The target is a DUF968 domain-containing protein.

Target sequence: MSTAAEKRYMAQVAALGCAICRRLGLGVTPAQVHHPRADAGMGQRASDFDTIPLCPYHHTGDGGFHALGPVRFAAEYGVTERELTEQTRRDVEQANTDARLW

Starting nanobody, numbered sequentially along the chain: EVQLVESGGGVVQPGGSLRLSCAASGFAVSRAHLYWYRQAAGIERELIASIFANGRTMYVDSVKGRFTISRDNSENTMYLQMNSLRAEDTGLYYCAALIKLPNGQMKKYWGQGTLVTVSS

Co-folded model of the target and the binder:
């Protein structure tokens, strides 16, 4: 069961827009929250603080993580789940910093 | 209407070169992810090269250093320069484009394919 902090983080993640679309020049696309699979143990999902934002296509569509899996996803887009998790954390922290200045 | 039309395929000897073109209409190539796939007989279609909307490129190991993907935004055309061709490069080559539609959904479009045969 996610804590209040984890739920706030995931809401901030979704608000960023699809990480693949933003990274590769397709602009801001509404995103779903994806729990990475590569670092999770068998039968477990990644922490809510490890989530990344992916649009329906890049999440569950034909070119998405669930259809491709971690190896093919990284090969197709040039970025791993772990790299996206790290960038997402930085982007959330930057957004929080920007919000405090306004 | 979105269309992709490949051209430039043909028969070439090992070690030779070919340049494939993919003429696009109905969208701007600069605002799409673009791909080359190939399909050899009896094998699933495989991605070999990508050029993303931001211009970044990716290649699979088997073509890296020999193939170069590029685009010309003014001609709305993507290219694949294939050098040092090998028999195992024989196959049907497809271009594809991933485009964001006005409703925010992504859709992948495919060309008809152009045949490349590498034989002595």
């Amino acid at each position: 069961m996610s804590t209040a902090a984890e739920k706030r983080y995931m809401a901030q993640v979704a608000a960023l827009g699809c990480a693949i679309c933003r990274r590769l020049g397709l602009g801001v696309t509404p995103a779903q929250v994806h729990h990475p699979r590569a670092d999770a143990g068998m039968g477990q999902r990644a922490s809510d603080f490890d989530t990344i934002p992916l649009c329906p296509y890049h999440h569950t569509g034909d070119g998405g993580f669930h259809a491709l899996g971690p190896v093919r996803f990284a090969a197709e887009y040039g970025v791993t789940e772990r790299e996206l998790t790290e960038q997402t954390r930085r982007d959330v922290e930057q957004a929080n910093t920007d919000a405090r200045l306004w | 209407e979105v269309q992709l039309v490949e051209s430039g395929g043909g028969v070439v000897q090992p070690g030779g070169s070919l340049r494939l073109s993919c003429a696009a209409s109905g969208f701007a190539v600069s605002r799409a992810h673009l791909y080359w796939y190939r399909q050899a007989a009896g094998i699933e279609r495989e991605l070999i090269a990508s050029i993303f909307a931001n211009g970044r490129t990716m290649y699979v190991d088997s073509v890296k250093g020999r193939f170069t993907i590029s685009r010309d935004n003014s001609e709305n055309t993507m290219y694949l320069q294939m050098n040092s061709l090998r028999a195992e490069d024989t196959g049907l080559y497809y271009c594809a484009a991933l485009i964001k539609l006005p409703n925010g959904q992504m859709k992948k479009y495919w060309g008809q394919g152009t045949l490349v045969t590498v034989s002595s």

All structures and binding outcomes here are computed, and none has been measured.

What happens in step 1, when the starting nanobody takes F52L+L98M+K108M, one substitution in CDR2 and two in CDR3?

Result: The variant is predicted to bind far more weakly, so the start remains the incumbent. In the start, binder Phe52 rests against target Leu24 and Tyr77, binder Leu98 meets target Tyr57, and binder Lys108 only grazes the surface. The variant cannot be placed reliably on the target, and no single substitution can be blamed.

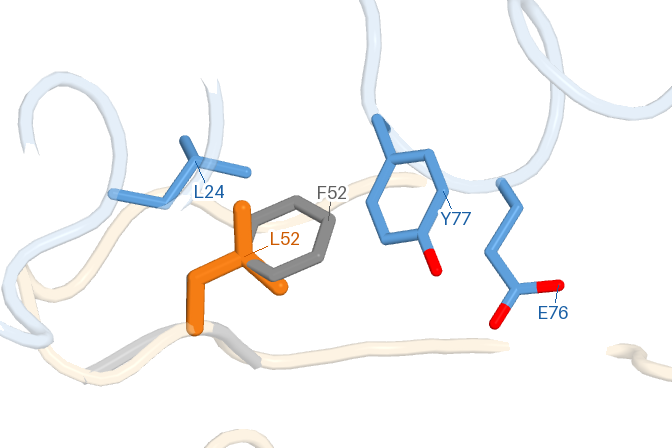
F52L overlaid on the earlier pose near target Leu24, Glu76 and Tyr77, with the old side chain gray, the new one orange and target residues blue. Only one of the repeated predictions is pictured each time, with dashes for its possible hydrogen bonds; the description keeps to bonds found in a majority of the models.

How does N54L, in CDR2, fare in step 2?

Result: It comes out behind in the prediction. Binder Asn54 hydrogen-bonds to the backbone of target Arg23 and makes a backbone-to-backbone bond with target Leu24. Leucine has no side-chain amide to offer, which may explain the loss, although the variant's binding position is uncertain.

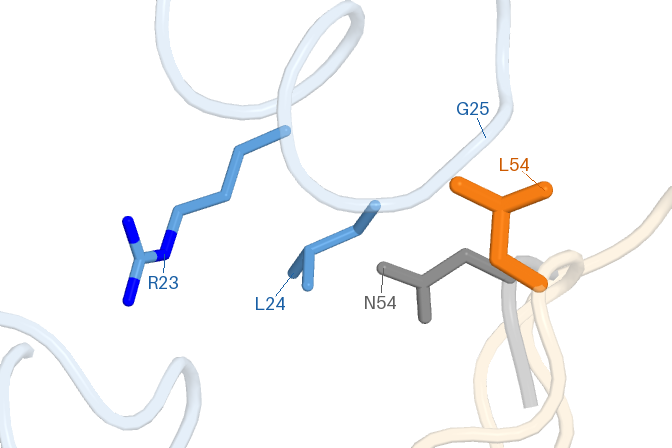
N54L beside target Arg23, Leu24 and Gly25.

What does M106L, a branched side chain for a flexible one in CDR3, do in step 3?

Result: The modelled interaction gets stronger, and this variant becomes the incumbent. Binder Met106 lies against target Cys21, Leu26 and Tyr57, while leucine keeps the latter two. Both side chains suit a nonpolar patch, and the contacts do not explain the gain.

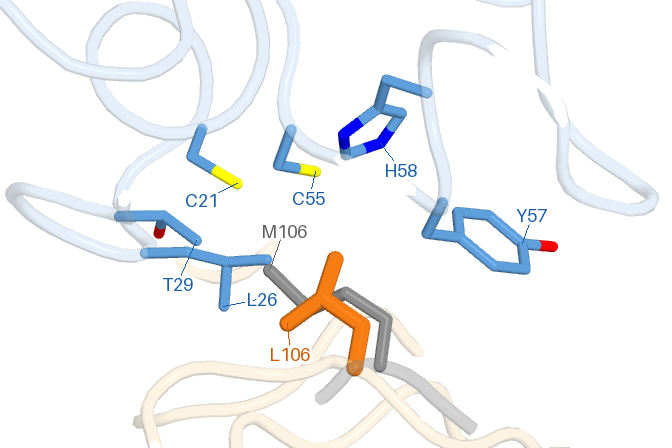
M106L among target Cys21, Leu26, Tyr57 and His58.

Where does H33I+F52L+R56W, spanning CDR1 and CDR2, leave the design in step 4?

Result: It falls far behind in the prediction. In the incumbent, His33 and Phe52 both touch target Leu24, whereas Arg56 hardly reaches it. No dependable complex emerges for the variant. F52L also appeared in step 1, which casts suspicion on it, but neither step isolates it.

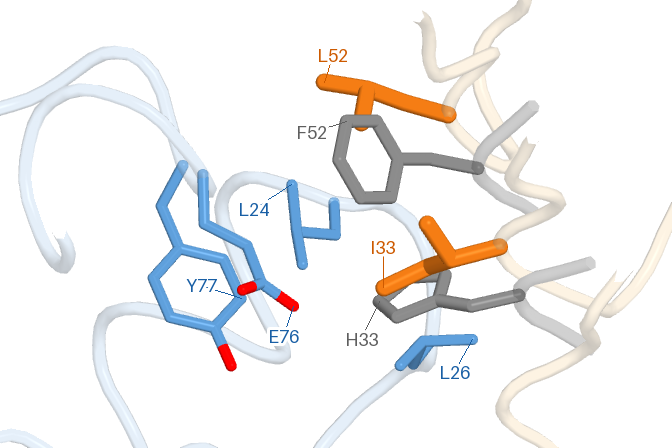
H33I and F52L with target Leu24, Leu26, Glu76 and Tyr77.

In step 5, what follows from K100I, which removes a charge from CDR3?

Result: The substitution is expected to reduce affinity and is not kept. Binder Lys100 hydrogen-bonds to the backbone of target Leu26 and Val28. Isoleucine instead leans on target Leu26, Gly27 and Thr29. The exposed carbonyls of a loop are good partners for a lysine amine, and nonpolar contact apparently does not replace those bonds.

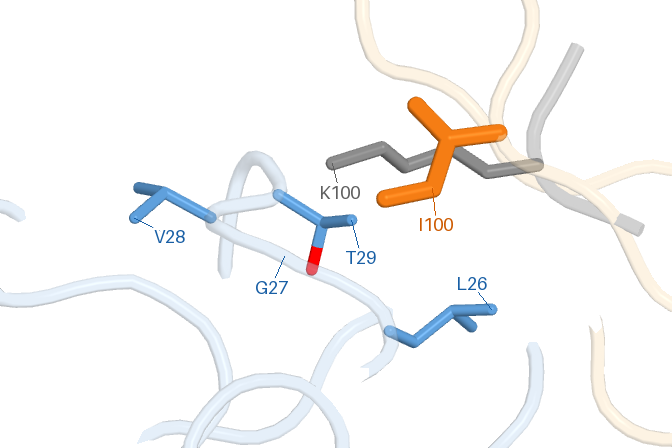
K100I along target Leu26, Gly27, Val28 and Thr29.

What is the effect in step 6 of H33A, which trims a CDR1 ring to a methyl group?

Result: The variant is predicted to bind more tightly and takes over as incumbent, carrying H33A+M106L. Binder Ala33 still touches target Leu24 but no longer reaches Leu26. Elsewhere, binder Leu47 gains target Glu76 and binder Met58 gains target Tyr77, while binder Asn54 shifts from target Leu24 to Gly25. One reading is that polar histidine is a poor match for two leucines, so removing it helps even at the cost of contact.

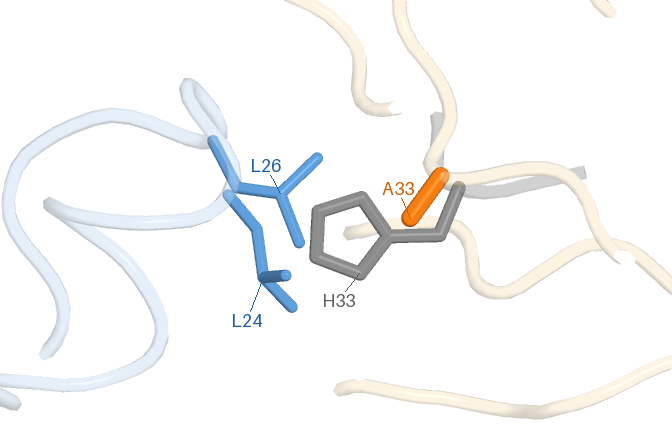
H33A facing target Leu24 and Leu26.

How does A33F+M58F+L106M, one substitution in each CDR, compare in step 7?

Result: It comes out ahead in the prediction, and all three substitutions are carried forward. Binder Phe33 spans target Leu24, Leu26 and His58, where alanine reached only Leu24. Binder position 58 trades target Tyr77 and Gly78 for the helical Ala75 and Glu76. The restored Met106 meets target Cys21 and Leu26, where the previous incumbent's leucine met Cys21 and Tyr57. Binder Asn54 also regains its backbone bond to target Leu24. Broad nonpolar rings plausibly cover this surface well, but this step alone cannot divide the credit.

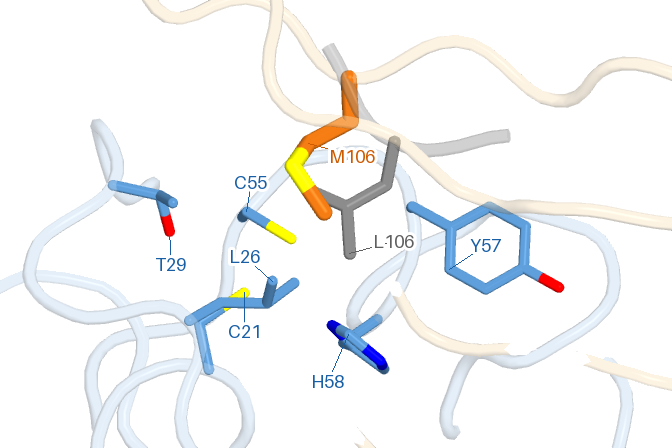
L106M among target Cys21, Leu26, Tyr57 and His58.

What does M106L do in step 8, applied to this incumbent?

Result: It is computed to be strongly unfavorable, and Met106 stays. Leucine keeps target Cys21 but exchanges Leu26 for Tyr57. Binder Phe33 leaves target His58 for Tyr77, with which binder Phe52 loses contact. The same substitution helped in step 3, so the preference depends on context. With Phe33 and Phe58 present, flexible methionine may allow a fit that branched leucine does not.

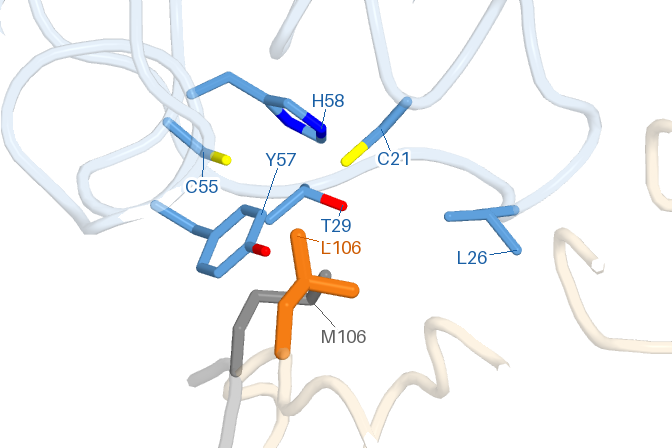
M106L with target Cys21, Leu26, Tyr57 and His58.

What comes of Y35M, in CDR1, in step 9?

Result: The modelled interaction gets much weaker. Binder Tyr35 only brushes target Tyr57, and methionine only brushes target Glu76, so direct contacts explain little. However, binder Phe33 loses target Leu26 and His58, and binder Phe52 loses target Tyr77. Tyrosine may help hold these nearby rings in position.

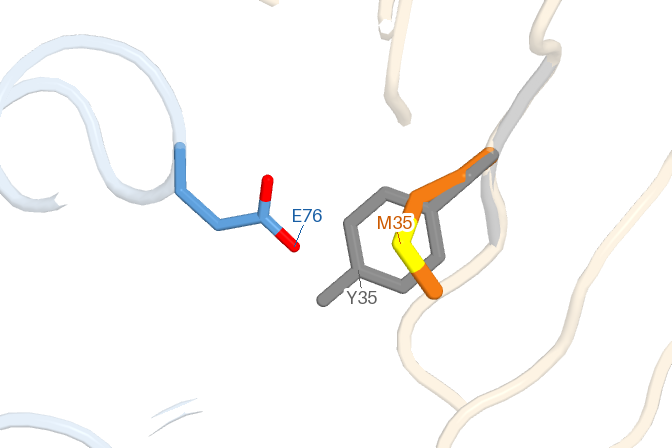
Y35M near target Glu76, with the old binder overlaid on the new pose.

In step 10, how does F33L, an aliphatic side chain for an aromatic one, turn out?

Result: This variant is predicted to bind more weakly. Binder Leu33 retains target Leu24 and Leu26 but touches Tyr77 in place of His58. Nonpolar character seems enough to engage the two leucines, while reaching His58 may take the longer, flat phenyl ring.

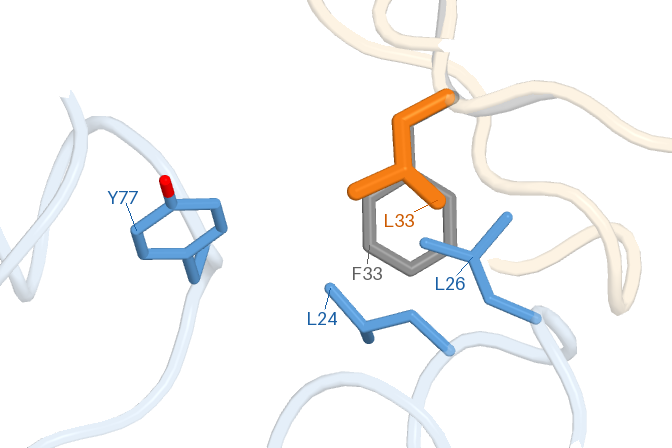
F33L near target Leu24, Leu26 and Tyr77, with the old binder overlaid on the new pose.

What does the CDR2 substitution F52M bring in step 11?

Result: A large drop in affinity is expected. Binder Phe52 bridges target Leu24 and Tyr77, which lie in separate helical stretches. Methionine settles against target Arg23 and Leu24 instead, and binder Asn54 loses its bond to the Arg23 backbone. A rigid ring probably spans the gap better than a thin, flexible chain.

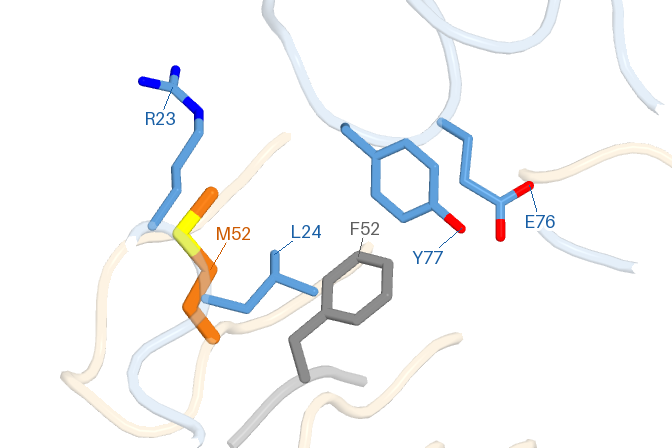
F52M with target Arg23, Leu24, Glu76 and Tyr77.

How does the incumbent respond in step 12 to F33A?

Result: The variant lands far behind in the prediction. Binder Ala33 holds only target Leu24, giving up Leu26 and His58, and binder Asn54 loses its backbone bond to Leu24. This isolates one part of step 7 and shows that Phe33 matters in this background. Alanine's earlier advantage over histidine therefore probably reflects the removal of a polar ring more than a need for small size.

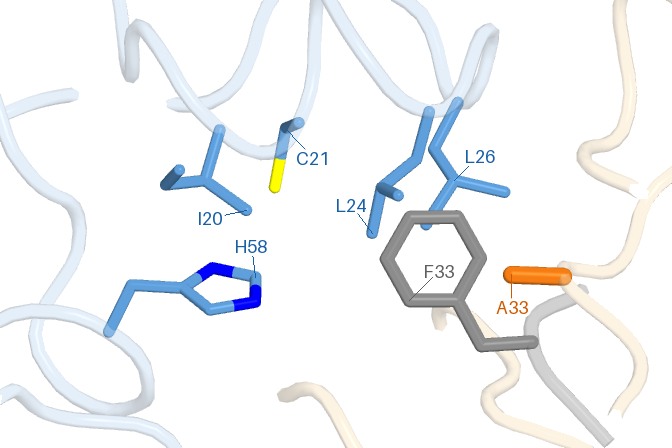
F33A facing target Ile20, Cys21, Leu24, Leu26 and His58.

What about F33A+R56I+M106G, across the three CDRs, in step 13?

Result: The combination is computed to be highly unfavorable, and it yields no trustworthy binding arrangement. It strips away the binder's Phe33 and Met106 side chains, both of which cover target Leu26, while binder Arg56 had only glancing contacts. F33A is already costly alone, so the effects of the other two remain unknown.

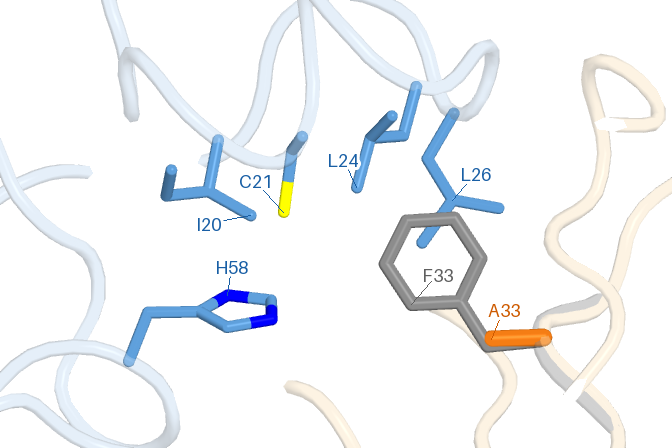
F33A overlaid on the earlier pose near target Leu24, Leu26 and His58.

In step 14, what is the outcome of F58V in CDR2?

Result: Binding is predicted to be much weaker. Binder Phe58 lies on target Ala75 and Glu76, whereas valine touches only Gly78. Binder Phe33 also shifts from target Leu26 and His58 to Glu76 and Tyr77. Short, branched valine probably cannot cover the end of this helix, letting the binder settle differently.

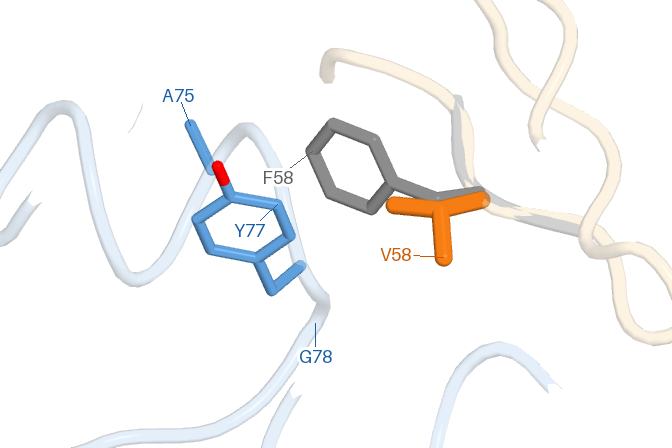
F58V near target Ala75, Tyr77 and Gly78, with the old binder overlaid on the new pose.

How does F52Y+F58L+M106L, in CDR2 and CDR3, perform in step 15?

Result: The modelled interaction weakens greatly. Binder Tyr52 forms hydrogen bonds to target Arg23 and the Tyr77 backbone, but binder Leu58 reaches only target Gly78, and binder Leu106 lets go of target Leu26. The new bonds do not rescue the combination. Since M106L alone is damaging in this background, tyrosine cannot be judged separately.

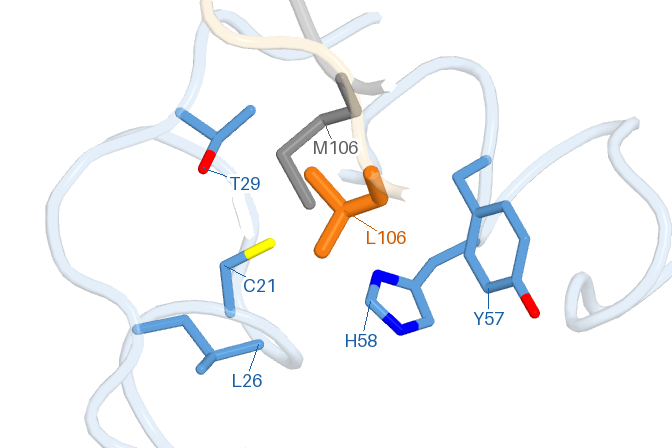
M106L beside target Cys21, Leu26, Thr29, Tyr57 and His58.

What happens in step 16 with F33I+A53I+N54T, which puts beta-branched residues into CDR1 and CDR2?

Result: These substitutions are expected to reduce affinity sharply, and the prediction finds no convincing placement. In the incumbent, Ala53 and Asn54 both make backbone bonds to target Leu24, with Ala53 tucked against target Gly25 and Leu26. Branching may crowd this close approach, but the Phe33 ring disappears too, so the cause is unresolved.

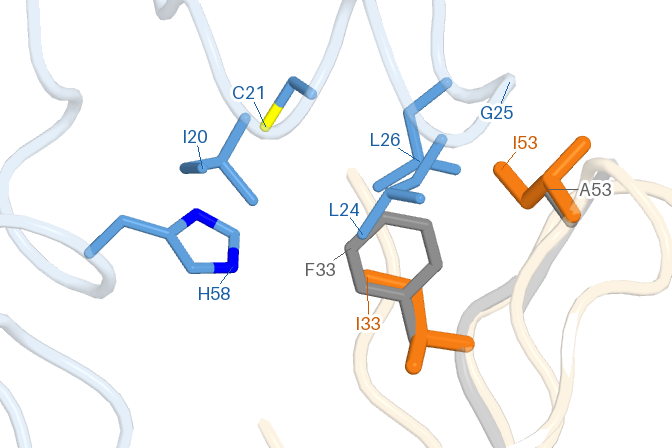
F33I and A53I overlaid on the earlier pose near target Leu24, Gly25, Leu26 and His58.

The best design overall is that of step 7, which differs from the start by H33F+M58F, position 106 having returned to methionine. It is predicted to bind far more tightly than the start, with moderate confidence in the modelled interface.

Final sequence: EVQLVESGGGVVQPGGSLRLSCAASGFAVSRAFLYWYRQAAGIERELIASIFANGRTFYVDSVKGRFTISRDNSENTMYLQMNSLRAEDTGLYYCAALIKLPNGQMKKYWGQGTLVTVSS

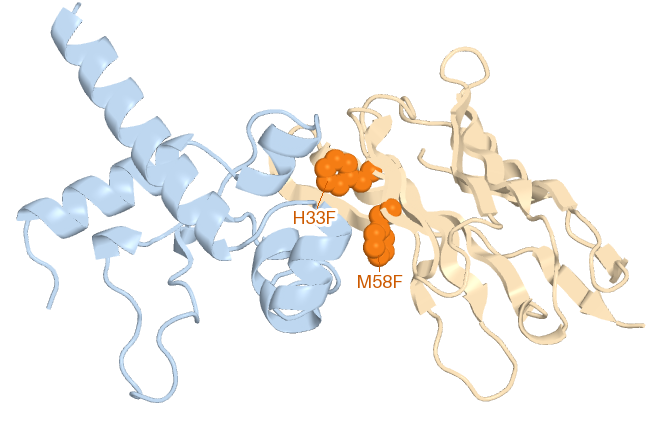
The whole final complex, with the target pale blue, the binder pale orange and side chains that differ from the start as orange spheres.

The predictions favor a binder with phenylalanine at three positions: 33 against target Leu24, Leu26 and His58, 52 between target Leu24 and Tyr77, and 58 on target Ala75 and Glu76. Alongside these rings, they prefer flexible Met106 over target Cys21 and Leu26, and Tyr35, perhaps as indirect support. Polar binder groups secure the target's backbone, with Ala53 and Asn54 bonding around Arg23 and Leu24, and Lys100 at Leu26 and Val28. Binder Leu98 and Lys108 contact target Tyr57, though neither is varied alone.

The predictions disfavor smaller or nonaromatic replacements for the three rings, nonpolar replacements for Asn54 or Lys100, and leucine at 106 once Phe33 and Phe58 are present. Several variants that fall behind gain a hydrogen bond to target Glu76 while binder position 33 loses target His58, which suggests that preserving the fit of the rings is worth more than adding a polar contact.